# Substitutions in a minibinder against a Lentisphaerota carrier domain

A serine at the start of a helix, directly followed by a methionine, marks one end of the binding site on this carrier domain-containing protein from Lentisphaerota. The site continues along that helix and into a stretch of loops and short helices. The binder is a 94-residue, three-helix miniprotein. All structures and outcomes described here come from computation, and none has been checked by experiment.

Target sequence: MENPTADQVKAWLLEEISAITGTDAKLIDPSHSLSQNGISSMGFVELLIGISREFKIELLNSELSASDVASIDAFAAKIARTGS

Starting binder sequence: PRFRRIRRRIDRFYRRVRRRASRIIRRMRRDRGVSERLARFFSDVLYDLADEVRTELFRLLRGGQLDAIEQLEDYVDDLFDELEDSVERFARRQ

Backbone model:
């Protein structure tokens, strides 16, 4: 997917986090961090790989701050900004 | 004796994962697009992953789930293969 909106990225993230954690996507709180929603360090690596595949964004090679991962909403916005 | 052999194998796997993590971080630092702050962030993530995996491998060993040990080790190897590929793709995208 090219030039995704923050809302498109957010929807994708919720489904991916649901798959990783086994939690219903509707129960994942996008105002909370990845860790608060149950993503371990291994889950985070899995998510980075999925982002690379889906959005063609290599977050390992881009600036990523603590505020960017403070919530799913912030993370989605960062990914959308990086892919635009 | 079988428990001790598998325990030693898990310890060797753990050390190998940490070495792969170190190599990935060194490559990120060498790449012109990665700041020292980002490299340190991902270093923490990868070493935490290694520790999490080691903990889970020993839990599986205590539970006698030997096939699951091999499956998790293989999965982690696949993750690191993907990470290494991801770091290399940066140059191709420029």
């Amino acid at each position: 997917m090219e030039n995704p909106t923050a809302d498109q990225v957010k929807a994708w993230l919720l489904e991916e986090i649901s798959a990783i954690t086994g939690t219903d996507a509707k129960l994942i709180d996008p105002s909370h961090s990845l860790s608060q929603n149950g993503i371990s360090s291994m889950g985070f690596v899995e998510l980075l790989i999925g982002i690379s595949r889906e959005f063609k964004i290599e977050l390992l090679n881009s600036e990523l701050s603590a505020s960017d991962v403070a919530s799913i909403d912030a993370f989605a916005a960062k990914i959308a900004r990086t892919g635009s | 004796p079988r428990f001790r052999r598998i325990r030693r194998r898990i310890d060797r796997f753990y050390r190998r994962v940490r070495r792969r993590a170190s190599r990935i971080i060194r490559r990120m630092r060498r790449d012109r697009g990665v700041s020292e702050r980002l490299a340190r962030f991902f270093s923490d993530v990868l070493y935490d992953l290694a520790d999490e995996v080691r903990t889970e491998l020993f839990r599986l060993l205590r539970g006698g789930q030997l096939d699951a040990i091999e499956q998790l080790e293989d999965y982690v190897d696949d993750l690191f293969d993907e990470l290494e590929d991801s770091v290399e793709r940066f140059a191709r995208r420029q």

In the starting model, binder helix 2 lies across target Ser41, Phe44, Leu48 and Leu60. Helix 3 runs past target Met42, Glu46, Ile49 and Arg53 toward Glu58 and Asn61. Each candidate carries one or two binder substitutions and is made from, and compared with, the current lead, which is initially the starting design.

## Asp48→Glu and Val87→Ser

With Asp48→Glu in helix 2 and Val87→Ser in helix 3, computed binding goes down. The longer Glu48 gains a hydrogen bond to target Ser41, but Ser87 gives up the valine's faint contact with target Leu60 and Asn61. Binder Leu79 also loses target Met42, and binder Ser86 loses its backbone hydrogen bond to Asn61. These losses may outweigh the new bond, and the starting design is kept.

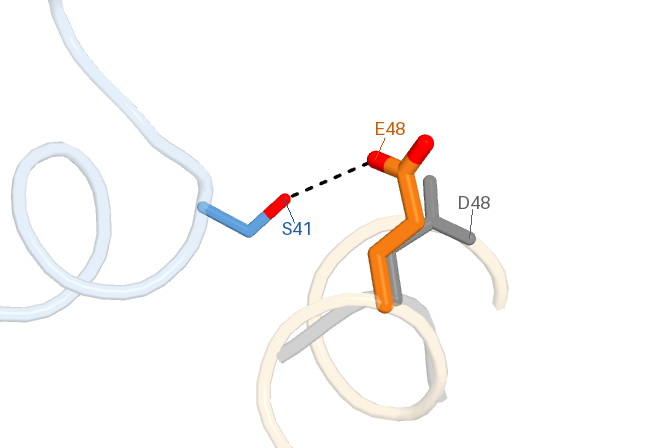
Binder Asp48→Glu beside target Ser41, with the old side chain in gray, the new one in orange and target residues in blue. Throughout, dashed lines are the polar contacts of just the one model drawn; the text goes by what most predictions agree on, which may be fewer bonds.

## Val76→Ile and Arg89→Leu

The modelled interface deteriorates when helix 3 carries Val76→Ile and Arg89→Leu. Either residue at position 76 only grazes target Met42. Arg89, however, forms a hydrogen bond to target Ser52 and a salt bridge with Glu58, neither of which leucine can make. Their loss is a plausible cause, although the pair does not isolate it. Neither substitution is retained.

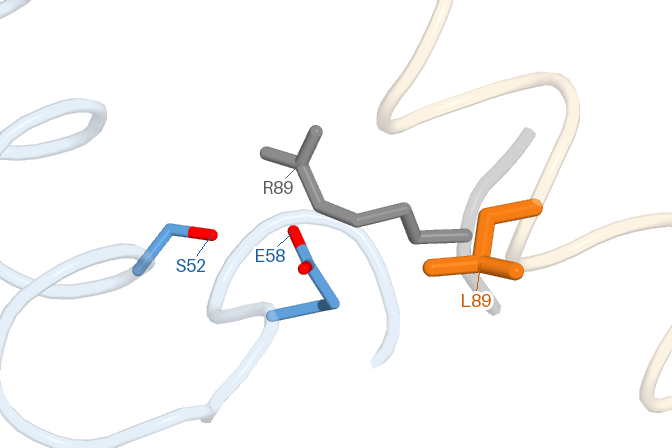
Binder Arg89→Leu with target Ser52 and Glu58.

## Phe42→Met and Tyr75→Lys

Phe42→Met in helix 2, together with Tyr75→Lys in helix 3, makes computed binding go up. Binder Phe42 contacts target Phe44, Leu48, Leu59 and Leu60, while the flexible methionine keeps Leu48 and Leu60. Lys75 stays against target Met42 and replaces the tyrosine's hydrogen bond to Glu46 with a salt bridge. Binder Leu38 and Leu72 now reach target Leu60 and Met42, respectively, though some contact with Asn61 is lost. Better charge pairing, an easier hydrophobic fit or both may be responsible. This candidate becomes the current lead.

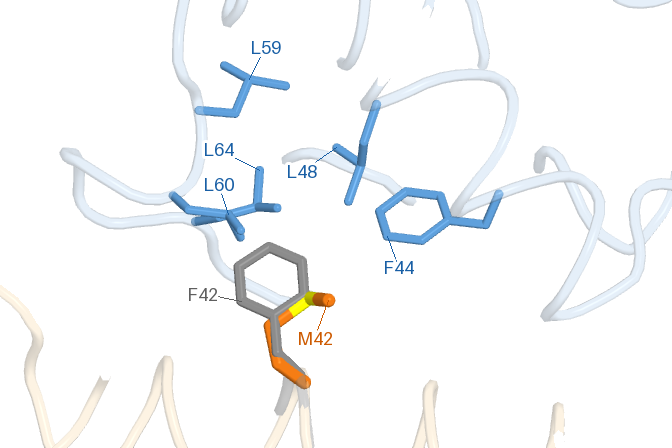
Binder Phe42→Met among target Phe44, Leu48, Leu59, Leu60 and Leu64.

## Val76→Leu

On its own, Val76→Leu in helix 3 sends computed binding down. The valine's marginal contact with target Met42 disappears, while binder Leu79 gains contact with target Val45. These small shifts do not explain the result. Both candidates with a larger residue here fare worse, so space may be limited, and valine stays.

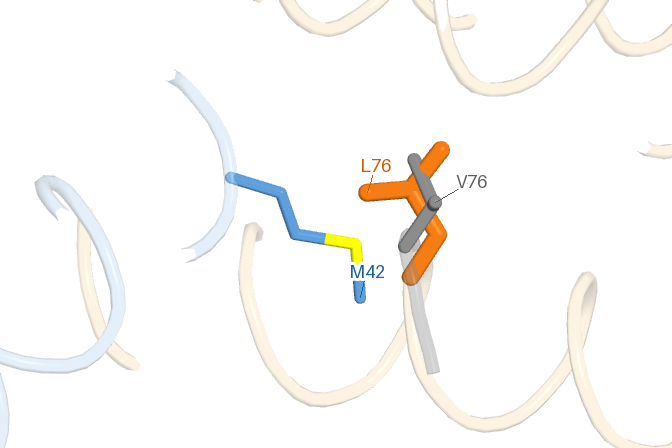
Binder Val76→Leu near target Met42.

## Asp11→Glu and Phe90→Ile

The modelled interface improves with Asp11→Glu in helix 1 and Phe90→Ile in helix 3. Neither acid at position 11 makes lasting contact with the target. Phe90 rests only on target Asn61, whereas Ile90 also meets Glu58 and Leu60. The compact, branched side chain may fit this surface better, though a contribution from Glu11 cannot be excluded. Both substitutions enter the current lead.

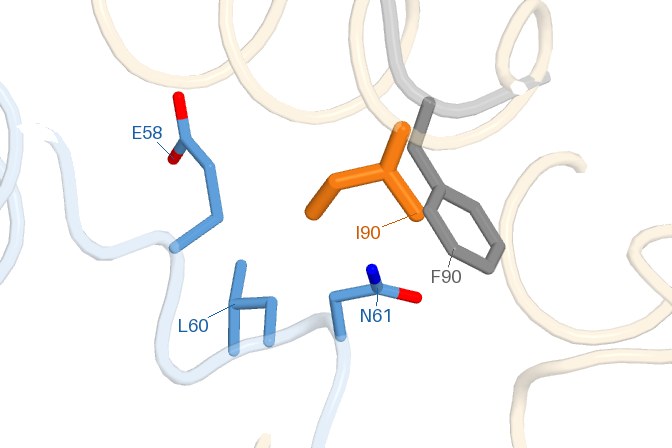
Binder Phe90→Ile with target Glu58, Leu60 and Asn61.

## Leu49→Asn and Glu82→Lys

Combining Leu49→Asn in helix 2 with Glu82→Lys in helix 3 drives computed binding sharply down, and the binder can no longer be placed reliably. In the current lead, Leu49 covers target Ser41, Met42 and Val45, and Glu82 lies against target Ile49 and pairs with Arg53. Asparagine would bring a polar amide onto a largely nonpolar patch, and lysine would face a like charge. Either could be damaging, and the pair is discarded.

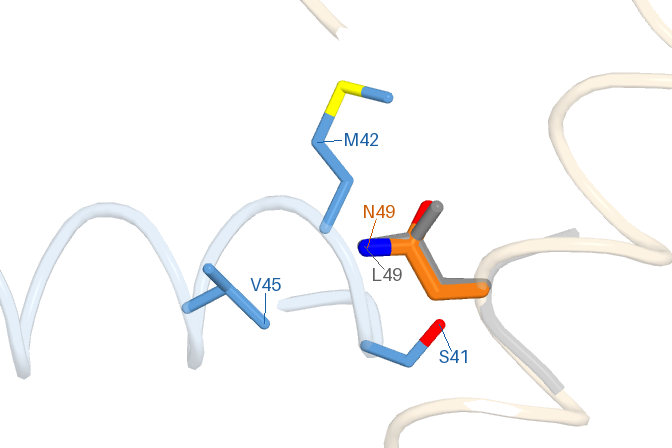
Binder Leu49→Asn with target Ser41, Met42 and Val45.

## Val45→Ser

The single substitution Val45→Ser, in helix 2, causes the modelled interface to deteriorate severely. Binder Val45 sits against the ring of target Phe44, but serine only brushes Phe44 and Ser41. A new contact between binder Phe41 and target Leu64 does not compensate. The small, polar serine probably leaves a hydrophobic surface poorly covered, and the current lead keeps its valine.

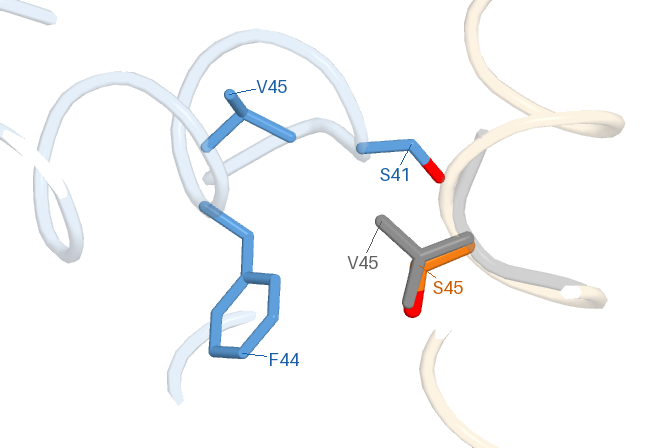
Binder Val45→Ser with target Ser41, Phe44 and Val45.

## Glu82→Asp and Arg93→Leu

Computed binding holds about steady with Glu82→Asp and Arg93→Leu, both in helix 3. Though shorter, Asp82 preserves the contact with target Ile49 and the salt bridge with Arg53. Position 93 skims target Asn61 with either side chain, and binder Leu79 loses contact with Ile49. The charge at position 82 seems to matter more than its reach. The current lead is unchanged.

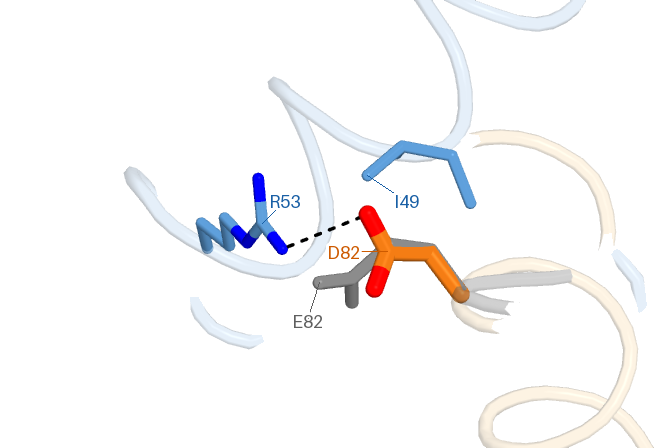
Binder Glu82→Asp with target Ile49 and Arg53.

## Val45→Lys and Leu79→Phe

When Val45→Lys in helix 2 accompanies Leu79→Phe in helix 3, computed binding goes down steeply and no dependable model of the complex emerges. Lysine would place a charge where the valine meets target Phe44. Phenylalanine could crowd target Met42, Glu46 and Ile49, which the leucine contacts. The serine result makes binder position 45 a likely culprit, but the effects cannot be separated. Both substitutions are dropped.

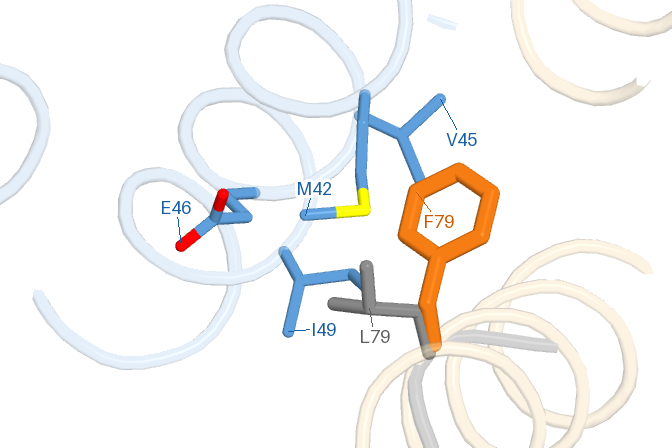
Binder Leu79→Phe, laid onto the earlier design's pose, with target Met42, Val45, Glu46 and Ile49.

## Met42→Gln and Glu82→Lys

Met42→Gln in helix 2 and Glu82→Lys in helix 3 bring a large deterioration of the modelled interface. Binder Gln42 hydrogen-bonds to the backbone of target Leu60 and Ser62, in place of the methionine's nonpolar contacts with Leu48 and Leu60. Lys82 still touches target Ile49 but has no salt bridge with Arg53. Both candidates containing Lys82 fare very poorly, which suggests that this charge reversal is costly, although it is never tested alone. The current lead stands.

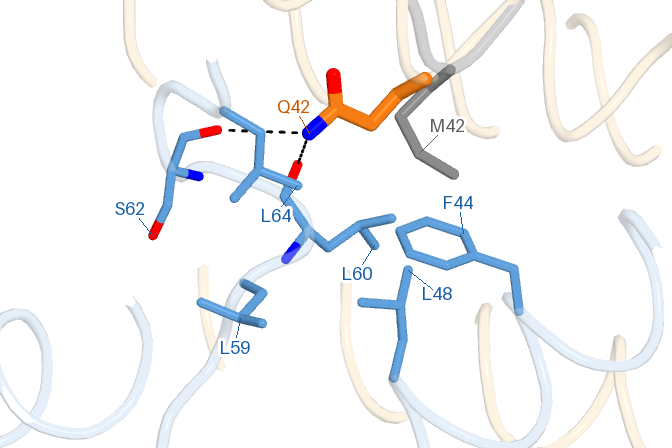
Binder Met42→Gln with target Phe44, Leu48, Leu59, Leu60, Ser62 and Leu64.

## Val34→Ile

Val34→Ile, in the loop before helix 2, leaves computed binding essentially where it was. Both side chains make only glancing contact with target Leu60, so the extra carbon appears to add little. It is not carried forward.

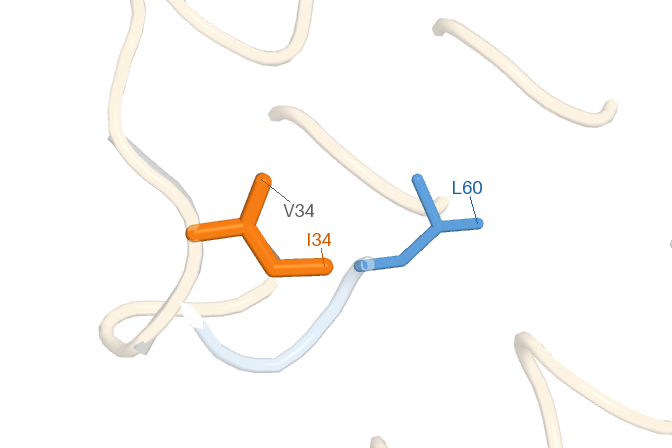
Binder Val34→Ile near target Leu60.

## Leu38→Thr

With Leu38→Thr, early in helix 2, computed binding goes up. The leucine contacts target Leu60. Threonine keeps that contact, adds Leu64 and forms hydrogen bonds to the backbone of target Ser62 and Leu64. Nearby, binder Met28 meets target Leu60, Arg37 settles against target Glu63, and Gly33 gains a backbone hydrogen bond to target Asn61. With both a methyl and a hydroxyl, threonine probably suits a loop that presents nonpolar side chains beside accessible backbone. This candidate takes over as the current lead.

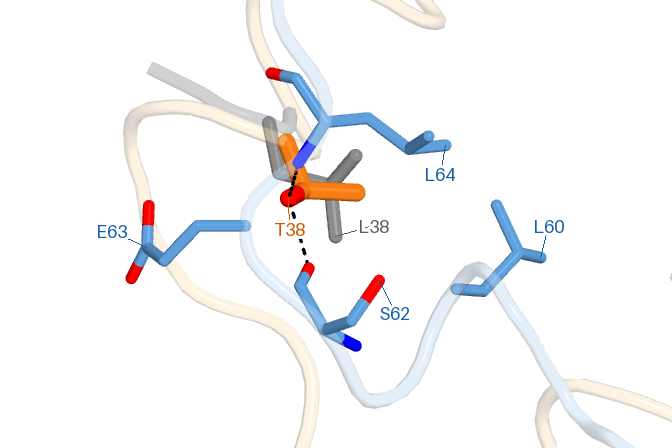
Binder Leu38→Thr with target Leu60, Ser62, Glu63 and Leu64.

## Phe41→Tyr and Asp48→Ser

The modelled interface neither improves nor deteriorates appreciably with Phe41→Tyr and Asp48→Ser in helix 2. Binder Tyr41 retains the ring contacts with target Phe44, Leu64 and Ser65 but loses Val69. Ser48, like the aspartate, hardly reaches target Ser41, and binder Val45 loses contact with that residue. Either aromatic ring seems acceptable, and the current lead is retained.

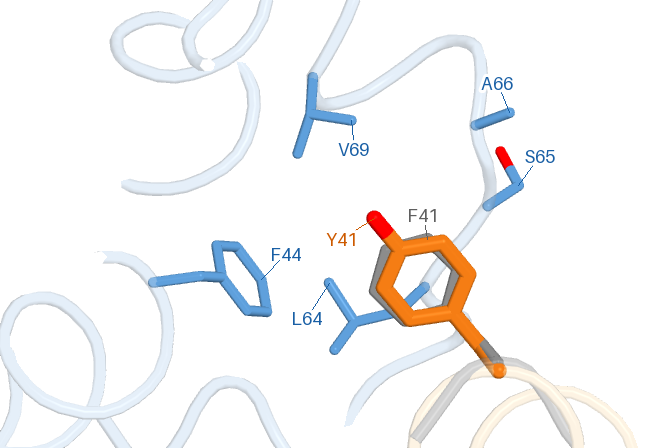
Binder Phe41→Tyr with target Phe44, Leu64, Ser65, Ala66 and Val69.

## Leu79→Met and Leu83→Met

Introducing Leu79→Met and Leu83→Met into helix 3 makes little difference to computed binding. Met79 adds target Val45 to the leucine's contacts with Met42, Glu46 and Ile49. Met83 also reaches target Val45, where Leu83 only grazes Ile49 and Leu60, and binder Glu52 gains a hydrogen bond to target Ser40. The added contacts bring no evident benefit, so both leucines remain.

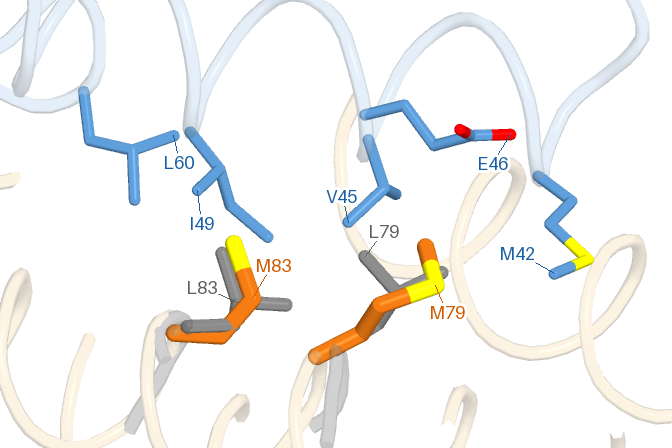
Binder Leu79→Met and Leu83→Met with target Met42, Val45, Glu46, Ile49 and Leu60.

## Glu82→Asp and Ile90→Val

For Glu82→Asp with Ile90→Val, both in helix 3, the modelled interface is about as good as before. Aspartate again maintains the contact with target Ile49 and the salt bridge with Arg53. Val90 keeps target Glu58 and Asn61 but falls short of Leu60, and the backbone hydrogen bond from binder Gly33 to Asn61 disappears. The smaller branched residue appears sufficient, but the candidate is not adopted.

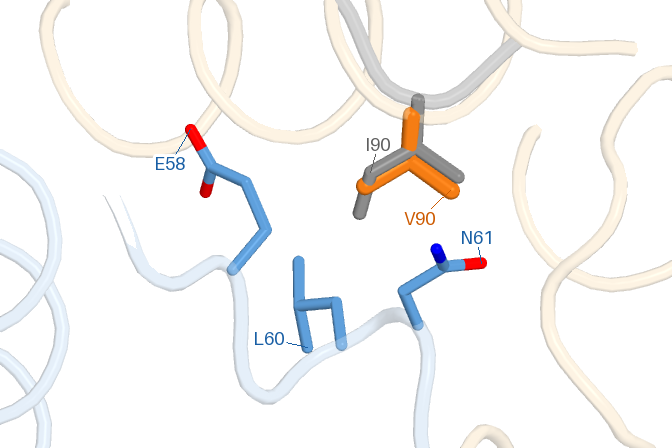
Binder Ile90→Val with target Glu58, Leu60 and Asn61.

## Leu79→Ala

After Leu79→Ala in helix 3, computed binding is roughly level. Alanine keeps target Met42 but loses Glu46 and Ile49. Binder Leu83 gains contact with target Val45, perhaps compensating, while binder Arg37, Leu72 and Lys75 each lose some contact. Despite its broad footprint, the leucine seems dispensable, though it stays in the current lead.

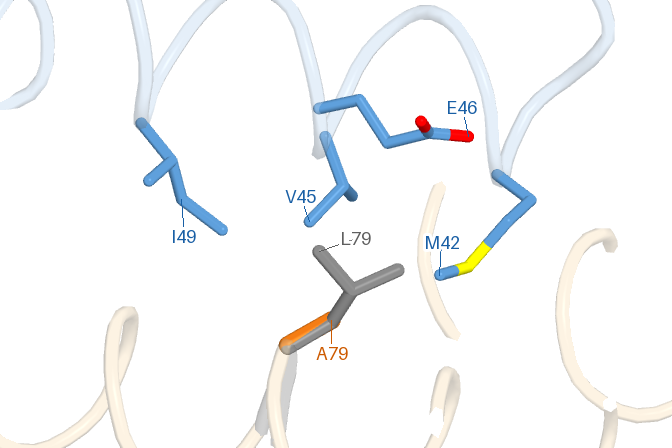
Binder Leu79→Ala with target Met42, Val45, Glu46 and Ile49.

## Arg93→Phe

Arg93→Phe, at the end of helix 3, produces no clear change in the modelled interface. The arginine only skirts target Glu58, and phenylalanine finds no consistent partner. Binder Gly33 again loses its bond to target Asn61. Position 93 appears peripheral, and the substitution is set aside.

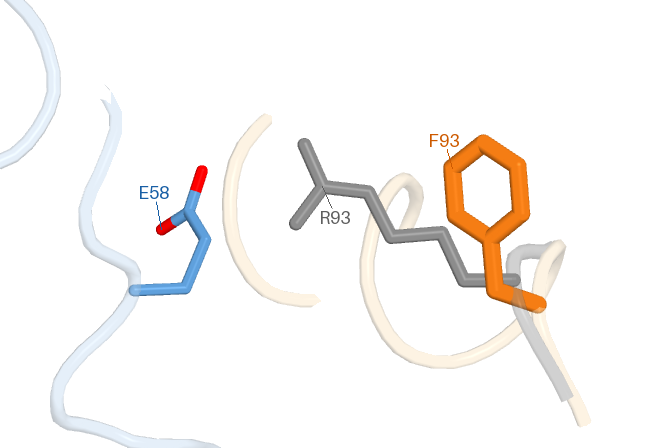
Binder Arg93→Phe near target Glu58.

## Arg37→Ser

Computed binding is much the same with Arg37→Ser at the start of helix 2. The arginine lies against target Glu63, whereas serine scarcely reaches Glu63 or Leu64. The hydrogen bonds from binder Ser35 to Glu63 and from Gly33 to target Asn61 also vanish, suggesting that these edge contacts contribute little. Arg37 is kept.

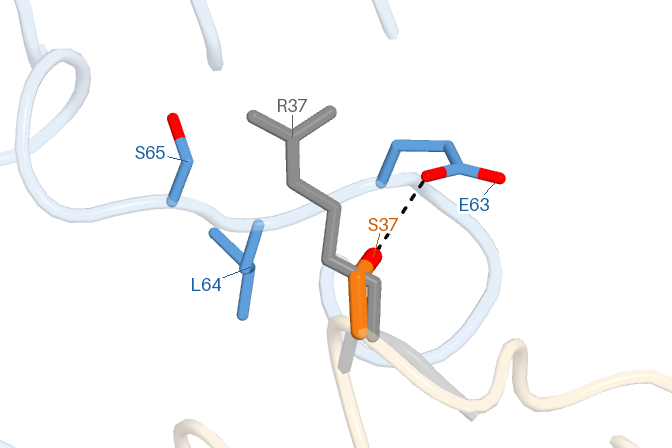
Binder Arg37→Ser with target Glu63, Leu64 and Ser65.

## Val34→Met and Arg93→Leu

Pairing Val34→Met in the loop with Arg93→Leu in helix 3 leaves the modelled interface on a par with that of the current lead. Met34 makes fuller contact with target Leu60 than valine does, but binder Met28 loses that same partner, so one methionine may simply stand in for the other. Leu93 gives up the arginine's faint contact with target Glu58. Neither substitution is taken up.

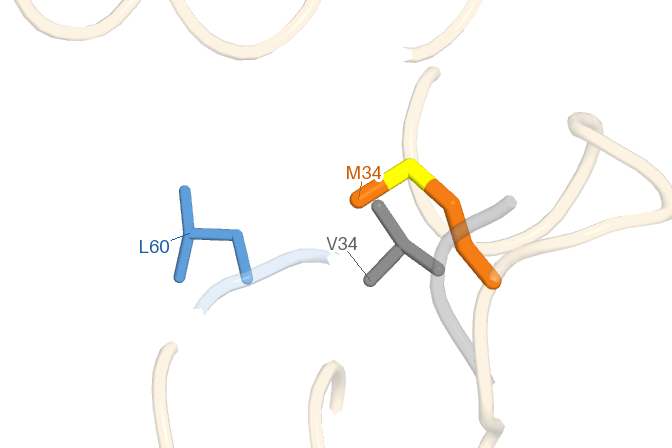
Binder Val34→Met beside target Leu60.

## The final design and what the target favors

The best design is the candidate that introduces Leu38→Thr, and it also carries Asp11→Glu, Phe42→Met, Tyr75→Lys and Phe90→Ile. Its computed binding is far above that of the starting design, and its interface is predicted with confidence.

Final binder sequence: PRFRRIRRRIERFYRRVRRRASRIIRRMRRDRGVSERTARFMSDVLYDLADEVRTELFRLLRGGQLDAIEQLEDKVDDLFDELEDSVERIARRQ

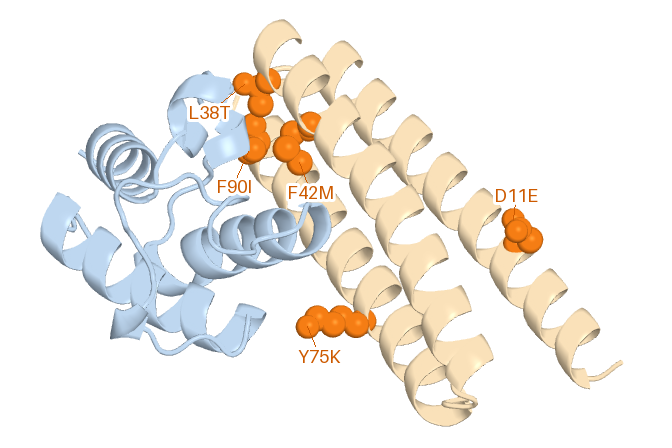
The whole final complex, with the target in pale blue, the binder in pale orange and the side chains that differ from the start as orange spheres.

The predictions favor a nonpolar face on binder helix 2. This means valine at position 45 against target Phe44, an aromatic ring at 41, methionine at 42 against target Leu48 and Leu60, and leucine at 49 over target Met42 and Val45. The evidence is clearest for position 45, since the others change only in pairs. At the ends of this face, Thr38 bonds to the target's loop backbone, and binder Glu52, which is never varied, bonds to target Ser41.

On helix 3, the models favor complementary charges: Lys75 for target Glu46, either acid at position 82 for target Arg53, and Arg89 for target Glu58. A branched aliphatic residue suits position 90, and valine is preferred to larger residues at 76. Binder positions 34, 37 and 93 tolerate the replacements tried, and position 79 accepts methionine or alanine.

The changes to avoid, on these predictions, are polar or charged side chains at binder positions 42, 45 and 49, a positive charge facing target Arg53, and removal of the arginine facing target Glu58. New hydrogen bonds help in the models when nonpolar contact is preserved, as with Thr38, and are unlikely to make up for its loss.